# A minibinder against UPF0102 protein JO334_01055

The target was UPF0102 protein JO334_01055, from a Verrucomicrobiota bacterium.

Target sequence: MDLVRFIDAHLRRSLKRIFFFIRFWPRVAGRRLAPPHLTLGRAGEKIAADYLRRHGFRVLYRNFRSRRGGEIDLVCRDRSEDTLVFVEVKTRTTDAFGPPHAAVVQAQQHRIIRGAKEWLRLLDDPRVRYRFDVVEVLMKPTPRVELIKGAFEMPDDIYW

Starting sequence of the 63-residue minibinder: DTNIEIKVVDITPDAFAVIFHDKDEKTVEAFIFAKNGDSAELKYKVVDGKLVLLSMEVYLAPQ

Folding the sequences together gives this model.
């Protein structure tokens, strides 16, 4: 059965009707105010996770939050390099603002590093290999994904 | 597991959807994004080739 073609046609019509109703009937349901980037980020993370699984990664955890404000979008294992990977997902709807790039704002790097240190502490295995990757997701016109391995490094603040 | 299909479709000139069809779990998730910042998340279960809506969350952009 060609479920993909049936679902695509039926779903598209349904989504169009729902979206139209929402735009012209904003007072019917209780409004929910949420940062718009939260929904886009969730979709982007699902695309990124699918991409990584198809490319030899195992996704271990999503949306890790530590007690001390650590934040990691995806925690993965790169099976080809036997490496624990802390992934930041950057999601864009179009490429109107230029090509994808690895840059992660320092404040976000600190949150990721804090989360990674907590993960490493919980593993309690000093031999684990790890790195920090960025996945950039561009949604339109079709989903495109770029993996940037080793986008930044753990700061040299460790004493032996 | 590679049994998820992902599609991006324009549903109006001002809105598009990202659709995830998980063939193993028999679910469909749809994310709608409008140019004005509105968005929605919809989840469906696939039962006998039909879509059964499980949940809908609508997010209105702050004005």
């Amino acid at each position: 059965m060609d479920l993909v073609r049936f679902i695509d046609a039926h779903l598209r019509r349904s989504l169009k009707r729902i979206f139209f109703f929402i735009r012209f009937w904003p007072r019917v349901a209780g409004r929910r105010l949420a940062p718009p980037h939260l929904t886009l980020g969730r979709a982007g993370e699902k695309i990124a996770a699918d991409y990584l699984r198809r490319h030899g990664f195992r996704v271990l955890y999503r949306n890790f939050r530590s007690r001390r404000g650590g934040e990691i979008d995806l925690v993965c294992r790169d099976r080809s390099e036997d490496t624990l990977v802390f992934v930041e997902v950057k999601t864009r709807t179009t490429d109107a603002f230029g090509p994808p790039h690895a840059a992660v704002v320092q404040a976000q790097q600190h949150r990721i590093i804090r989360g990674a240190k907590e993960w490493l502490r919980l593993l309690d295995d000093p031999r684990v290999r790890y790195r920090f990757d960025v996945v950039e997701v561009l949604m339109k016109p079709t989903p495109r994904v770029e993996l940037i391995k080793g986008a930044f490094e753990m700061p040299d603040d460790i004493y032996w | 597991d590679t049994n998820i299909e992902i599609k991006v479709v324009d549903i109006t000139p001002d809105a598009f959807a990202v659709i995830f069809h998980d063939k193993d779990e028999k679910t469909v998730e749809a994310f709608i994004f409008a140019k004005n910042g509105d968005s929605a998340e919809l989840k469906y279960k696939v039962v006998d080739g039909k879509l059964v809506l499980l949940s809908m969350e609508v997010y209105l952009a702050p004005q």

Every structure and binding outcome here came from computation rather than measurement.

## The binder's fifth strand and the face of its sheet

Step 1, Ala15→Met/Leu60→Val/Pro62→Glu, gave stronger predicted binding than the starting sequence. On the binder's second strand, Met15 reached beyond target Phe19 to Leu15 and Lys16. On its fifth, Val60 kept a backbone hydrogen bond to target Arg32, added another to Ala34 and touched Leu33. In the following loop, Glu62 also bonded to the backbone of target Ala34, where proline had made no lasting contact. Longer backbone pairing may have helped, although the contributions could not be separated. This variant became the parent sequence, the best design so far and the basis for further edits.

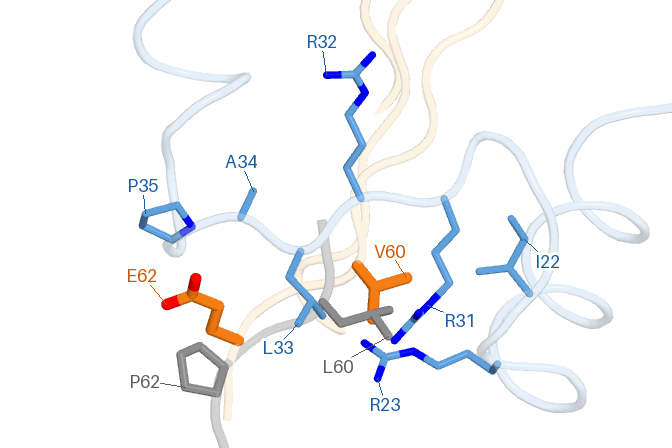
Leu60→Val/Pro62→Glu beside target Arg31, Arg32, Leu33 and Ala34, with old side chains gray, new ones orange and target residues blue. Only one of the repeated predictions is pictured each time, with dashes for its possible hydrogen bonds; a bond that most other predictions lack is treated as absent in the text.

With Ala30→Val in place in step 2, modelled binding was stronger than for the parent sequence. Alanine on the binder's third strand had no persistent partner, whereas valine grazed the target's helical residues Ile7 and Leu11. Its extra methyl groups may have filled a little nonpolar space, though such light contact explained the gain only in part. Val30 was carried forward.

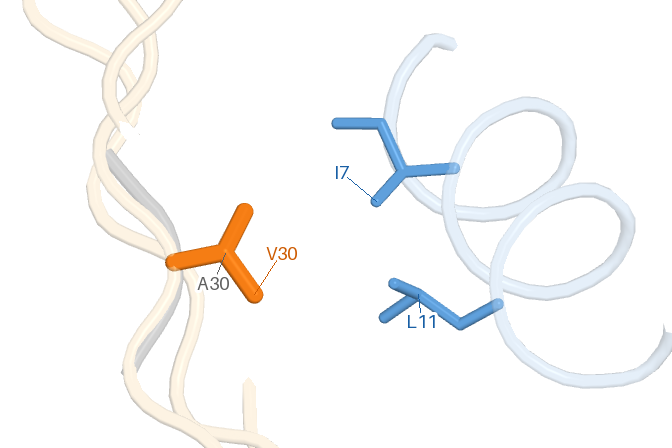
Ala30→Val with target Ile7 and Leu11.

In step 3, the Val8→Trp/Ile11→Tyr/Val60→Ser variant had a lower predicted affinity than the parent sequence. On the binder's first strand, Trp8 added contact with target Ile47, and Tyr11 reached target Leu15 but lost a backbone hydrogen bond to Arg12. Binder Ser60 hydrogen-bonded to target Arg31, giving up valine's nonpolar contacts and its backbone pairing with Arg32. A loosened fifth strand was one possible cause, and none of the edits was kept.

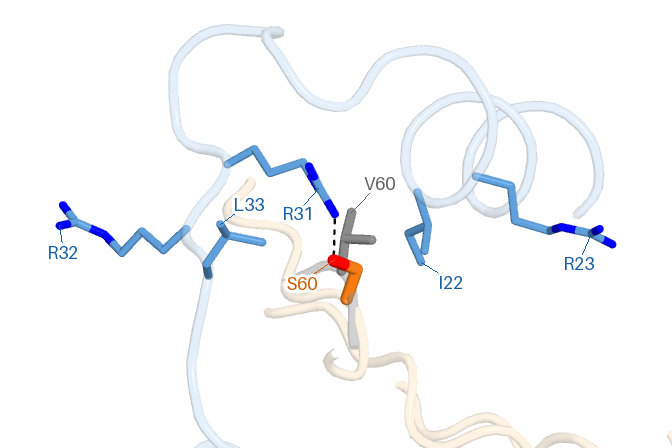
Val60→Ser with target Arg23, Arg31, Arg32 and Leu33.

The edit in step 4 was Val30→Gly, and computed binding weakened. The light touch on target Ile7 and Leu11 disappeared, and binder Phe20 lost target Ala43. Valine had now outperformed both alanine and glycine, consistent with either its greater nonpolar bulk or its stronger preference for a β-strand. Val30 stayed.

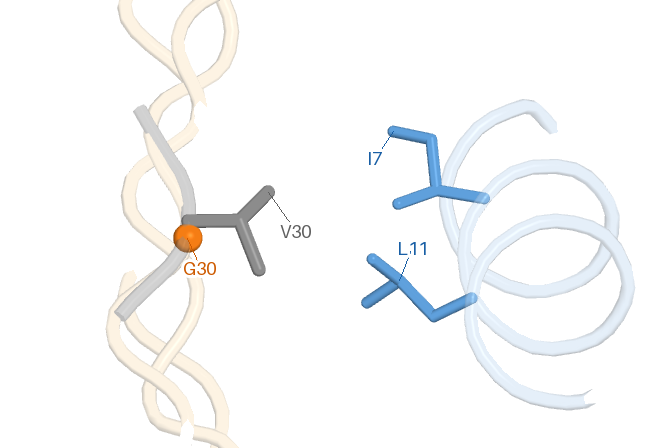
Val30→Gly with target Ile7 and Leu11.

## The helix around target Thr39 and the strand before it

Step 5 set Phe33→Trp against the parent sequence, and predicted binding was weaker. On the binder's third strand, either ring lay against target Thr39, Leu40 and Ala43, so the larger indole gained no partner. Meanwhile binder Met15 lost target Leu15, and binder Val60 lost target Leu33. The extra bulk may have disturbed the seating of the sheet, and the edit was dropped.

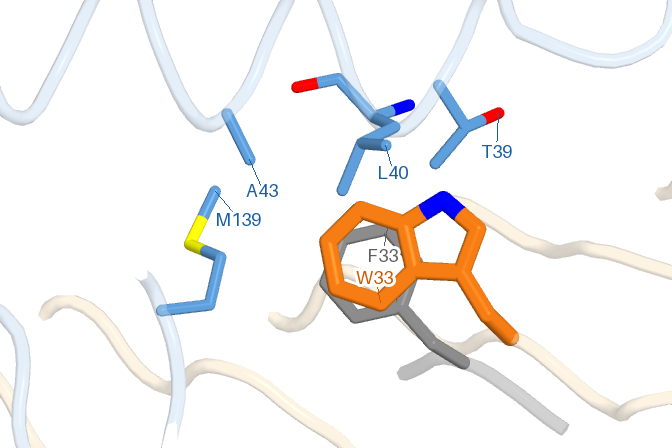
Phe33→Trp with target Thr39, Leu40, Ala43 and Met139.

With Glu62→Pro in place in step 6, binding was expected to be weaker than for the parent sequence. Glutamate had only brushed target Leu33 in the parent's model, and the restored proline found no steady partner. Proline lacks an amide hydrogen and restricts the backbone, which may have mattered near binder Val60, but the small change in contacts left the cause uncertain. Glu62 was retained.

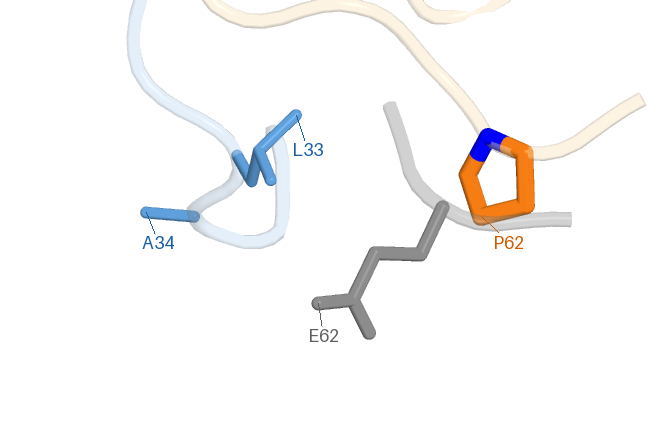
Glu62→Pro with target Leu33 and Ala34.

The modelled affinity of the Ser39→Tyr variant in step 7 was far lower than that of the parent sequence. Serine on the binder's fourth strand had hydrogen-bonded to target Thr39, while tyrosine touched it without that bond. Binder Val58 also lost its backbone pairing with target Arg32. Tyrosine carries its hydroxyl much farther from the backbone, probably too far for this close approach. Ser39 stayed.

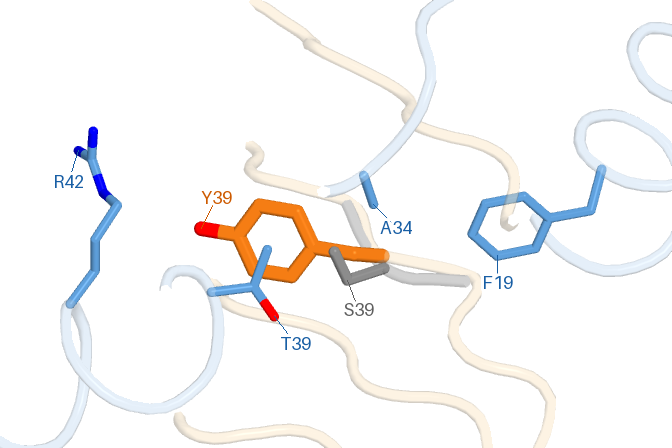
Ser39→Tyr with target Phe19, Ala34, Thr39 and Arg42.

## Aliphatic side chains on the first and fifth strands

For step 8 the edit was Ile11→Leu, and predicted binding was essentially unchanged. The binder's isoleucine had touched target Leu11 and Arg12, with a backbone hydrogen bond to the latter, and leucine met target Leu15 instead. One set of contacts apparently substituted for the other, and the parent sequence kept Ile11.

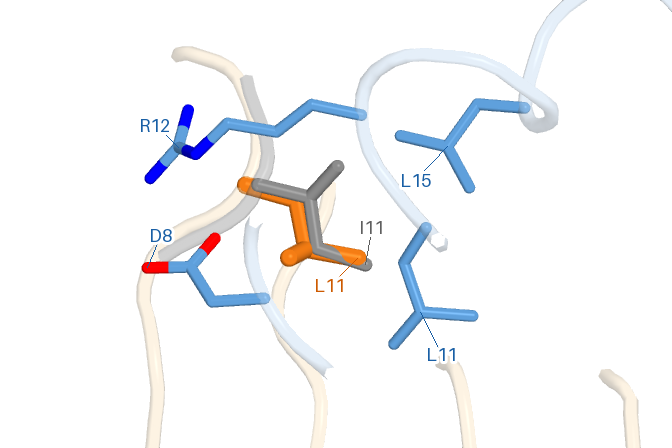
Ile11→Leu with target Asp8, Leu11, Arg12 and Leu15.

Compared with the parent sequence, Val58→Ile in step 9 was computed to be about equivalent. Both β-branched residues rested against target Phe19 and Ile22 and paired with the backbone of Arg32. A backbone bond to target Gly30 was lost, while binder Glu62 gained one to target Ala34, perhaps in compensation. The edit was not adopted.

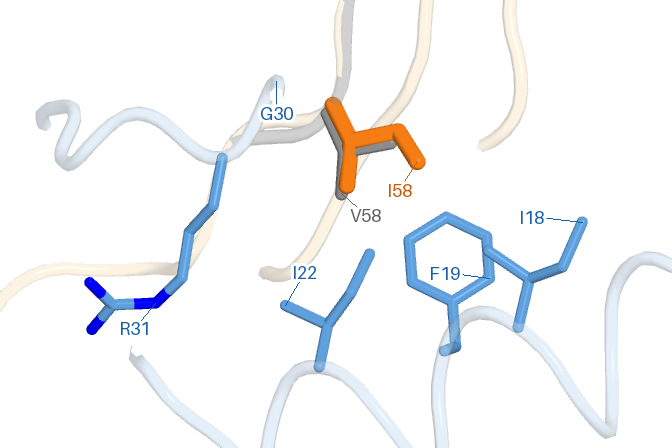
Val58→Ile with target Phe19, Ile22 and Gly30.

## Target Lys46 and Lys140

With Glu29→Lys in place in step 10, predicted binding was far weaker than for the parent sequence. Glutamate on the binder's third strand had formed a salt bridge with target Lys46, and the edit put a positive charge beside that same lysine. Binder Phe31 also lost its contact with target Lys46. Turning attraction into repulsion most likely explained the large penalty, and Glu29 was retained.

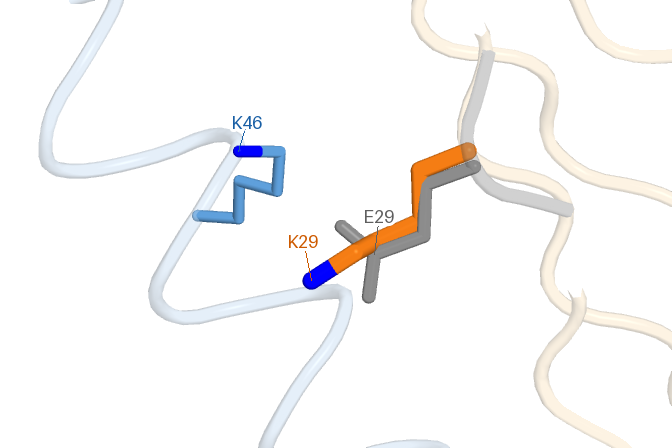
Glu29→Lys with target Lys46.

In step 11, the expected affinity of the Phe16→Glu variant fell far below that of the parent sequence. The ring on the binder's second strand had lain against target Thr93 and Lys140. Glutamate formed a salt bridge with that lysine but surrendered the packing. Lysine offers a long hydrocarbon stem as well as a charge, and covering this surface appeared to be worth more than the new ion pair. Phe16 stayed.

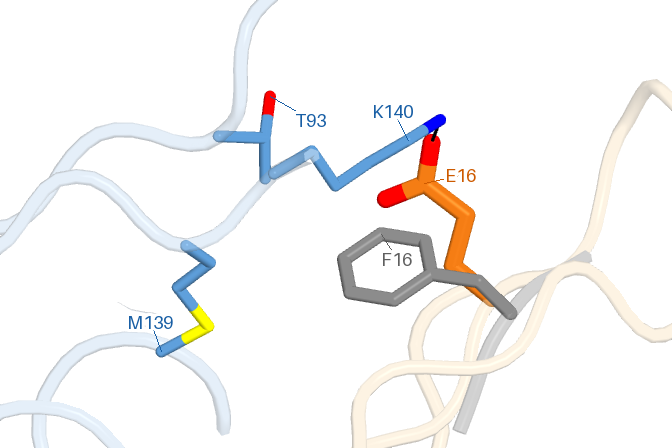
Phe16→Glu with target Thr93, Met139 and Lys140.

## Opposite target Thr39 and Leu40

Step 12 combined Ala17→Met/Phe33→Arg/Ser39→Thr, and computed binding weakened greatly. In the parent sequence, second-strand Ala17 had skimmed target Leu11, while binder Phe33 and Ser39 both met target Thr39. The variant could not be placed reliably on the target, so there were no new contacts to interpret. A charge replacing a nonpolar ring, or crowding where the binder's small residues had been, were only possibilities. The variant was discarded.

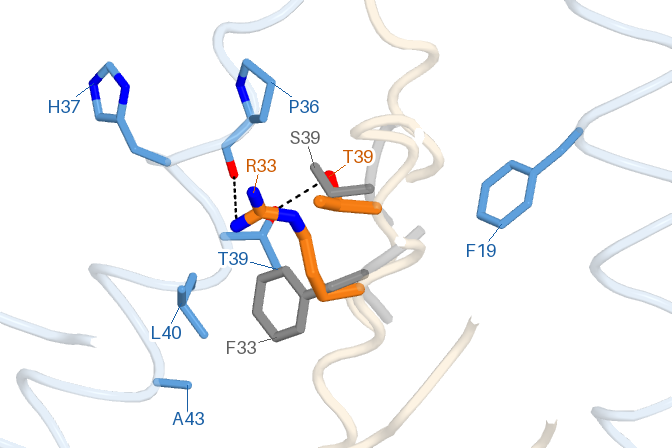
Phe33→Arg/Ser39→Thr with the target's Pro36, His37, Thr39, Leu40 and Ala43.

Against the parent sequence, Phe33→Ile in step 13 was predicted to bind more strongly. Isoleucine kept target Thr39 and Leu40 but no longer reached Ala43, which binder Val18 now touched. Binder Glu62 also regained its backbone bond to target Ala34. Together with the tryptophan result, this suggested that a slimmer nonpolar residue let the surrounding sheet settle better. Ile33 joined the parent sequence.

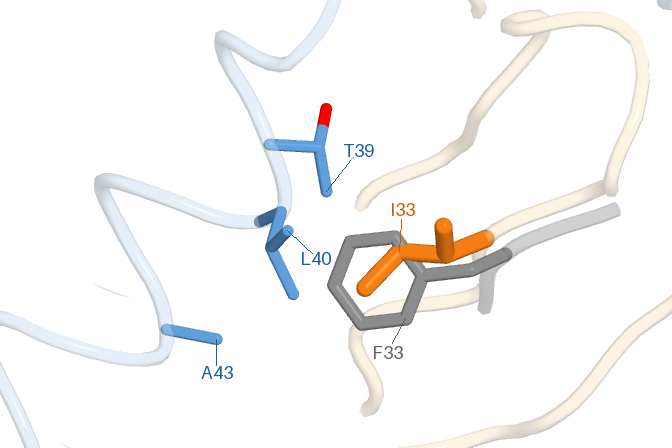
Phe33→Ile with target Thr39, Leu40 and Ala43.

With Ile33→Met in place in step 14, modelled binding was about the same as for the new parent sequence. Methionine met the same target residues, Thr39 and Leu40. The position thus seemed to call for moderate nonpolar bulk, whether branched or not. Ile33 remained.

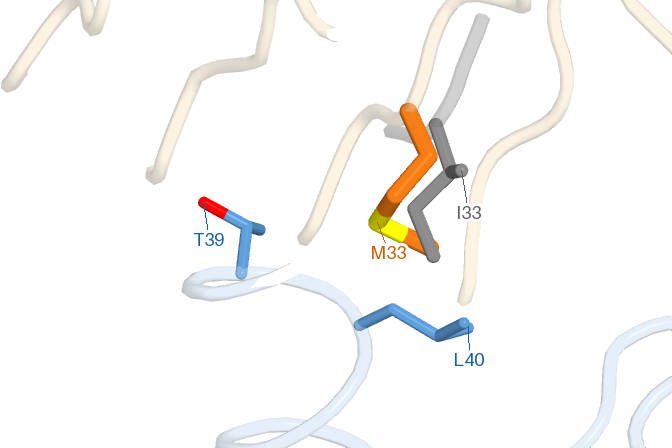
Ile33→Met with target Thr39 and Leu40.

## Along the target strand from Arg31 to Ala34

The Ile11→Leu/Val60→Leu/Glu62→Pro variant of step 15 had about the same predicted affinity as the parent sequence. Binder Leu11 added contact with target Leu15 and a backbone hydrogen bond to Arg12. Binder Leu60 kept the pairing with target Arg32 but exchanged Leu33 and Ala34 for Ile22 and Arg23, and binder Pro62 made no lasting contact. Proline had been costly alone, so its effect apparently depended on the surrounding sequence. These edits were not carried forward.

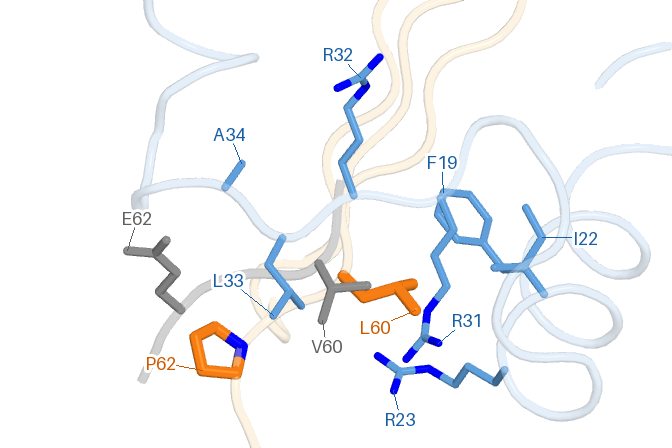
Val60→Leu/Glu62→Pro with target Ile22, Arg23 and Arg31 through Ala34.

Step 16 made the edit Val60→Leu alone, and computed binding was largely unchanged. Leucine again reached target Ile22 and Arg23, and binder Glu62 lost its hold on target Leu33 and Ala34. Contact with the helix seemed to offset shorter pairing along the strand. This may also explain why proline was tolerated alongside Leu60, since binder position 62 then had little to lose. Val60 stayed.

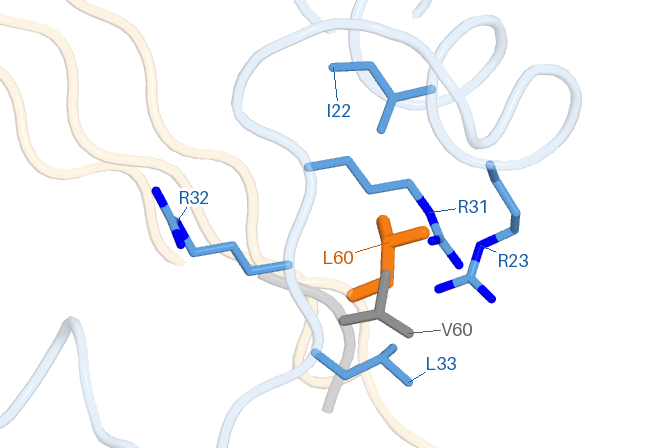
Val60→Leu with target Ile22, Arg23, Arg31, Arg32 and Leu33.

## The middle of the sheet and the target's helices

Relative to the parent sequence, Ile19→Val/Phe31→Trp/Asp38→Leu in step 17 gave far weaker predicted binding. The binder's second-strand Ile19 had touched target Leu3 and Ile7, its third-strand Phe31 had lain along target Thr39, Arg42, Ala43 and Lys46, and its fourth-strand Asp38 had formed a salt bridge with target Arg23. Leucine could not preserve that ion pair, but the modelled complex was too uncertain to assign the loss to any edit. All were dropped.

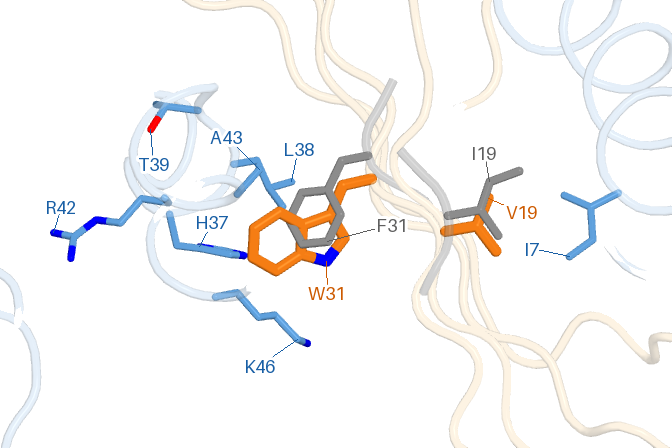
Ile19→Val/Phe31→Trp with target Ile7, Thr39, Arg42, Ala43 and Lys46.

With Phe20→Asp/Ile32→Trp/Glu62→Phe in place in step 18, binding was expected to be weaker than for the parent sequence. Phe20 on the binder's second strand had covered target Ala43, Lys46 and Ile47, whereas aspartate scarcely reached the lysine. Binder Trp32 gained target Leu15, Ile18 and Phe19, and binder Phe62 kept the backbone bond to target Ala34 while adding Pro35. Losing the Phe20 ring plausibly outweighed these additions, although it was not tested alone. The parent sequence stood.

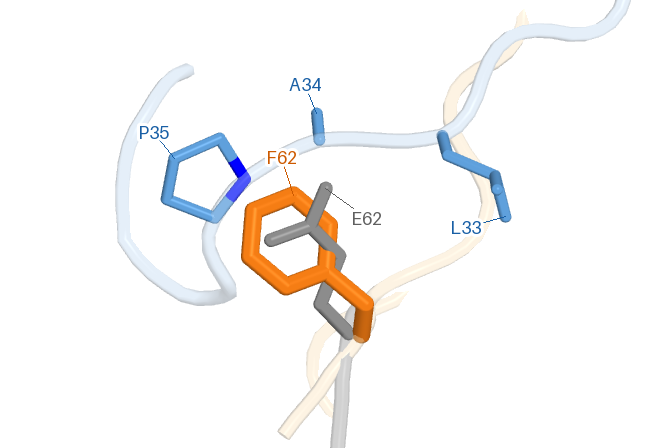
Glu62→Phe with target Leu33, Ala34 and Pro35.

In step 19, the modelled affinity of the Phe31→Val/Ile32→Arg/Leu51→Ala variant was far lower than that of the parent sequence. Binder Val31 retained only target Thr39 from phenylalanine's broad footprint, and fifth-strand Ala51 kept target Ile7 but lost Phe6. Where binder Ile32 had lightly touched target Leu11 and Thr39, arginine brought a charged side chain against nonpolar Leu15. Lost packing and a poorly accommodated charge could both have contributed, and the variant was set aside.

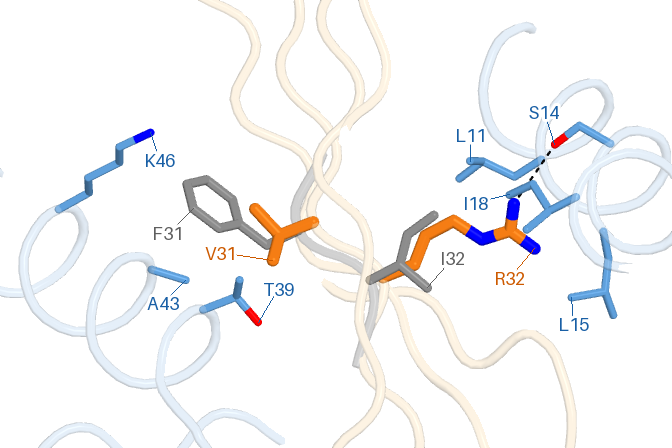
Phe31→Val/Ile32→Arg with target Leu11, Leu15, Thr39, Ala43 and Lys46.

## The interface as a whole

The best design was the parent sequence established in step 13, carrying Ala15→Met/Ala30→Val/Phe33→Ile/Leu60→Val/Pro62→Glu. Its predicted binding was far stronger than that of the starting design, and its interface was modelled with confidence.

Final sequence: DTNIEIKVVDITPDMFAVIFHDKDEKTVEVFIIAKNGDSAELKYKVVDGKLVLLSMEVYVAEQ

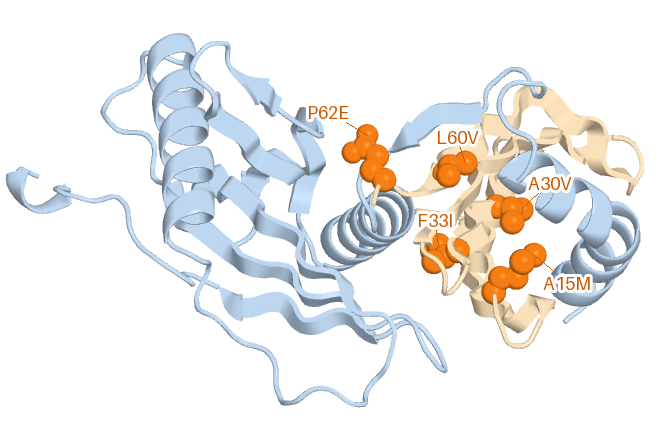
The whole final complex, with the target pale blue, the binder pale orange and the side chains that differ from the start as orange spheres.

The predictions favored a binder sheet with closely fitted nonpolar side chains facing the target's helices. Binder position 30 did best with valine, and position 33 with isoleucine or methionine rather than an aromatic ring. Phenylalanine was favored over glutamate at binder position 16, against target Thr93 and Lys140. Binder Phe20 and Phe31 also appeared worth keeping along the target helix from Thr39 to Ile47, though that evidence came only from combined edits.

Among polar contacts, the models favored an acidic residue at binder position 29 facing target Lys46, and a small serine at binder position 39 hydrogen-bonded to target Thr39. They also favored a fifth strand paired with the target's backbone around Arg32, with valine or isoleucine at binder position 58 and valine or leucine at 60. Binder position 11 accepted isoleucine or leucine. The binder choices predicted to cost most on their own were lysine at 29, glutamate at 16 and tyrosine at 39, followed by glycine at 30, tryptophan at 33 and, alongside Val60, proline at 62.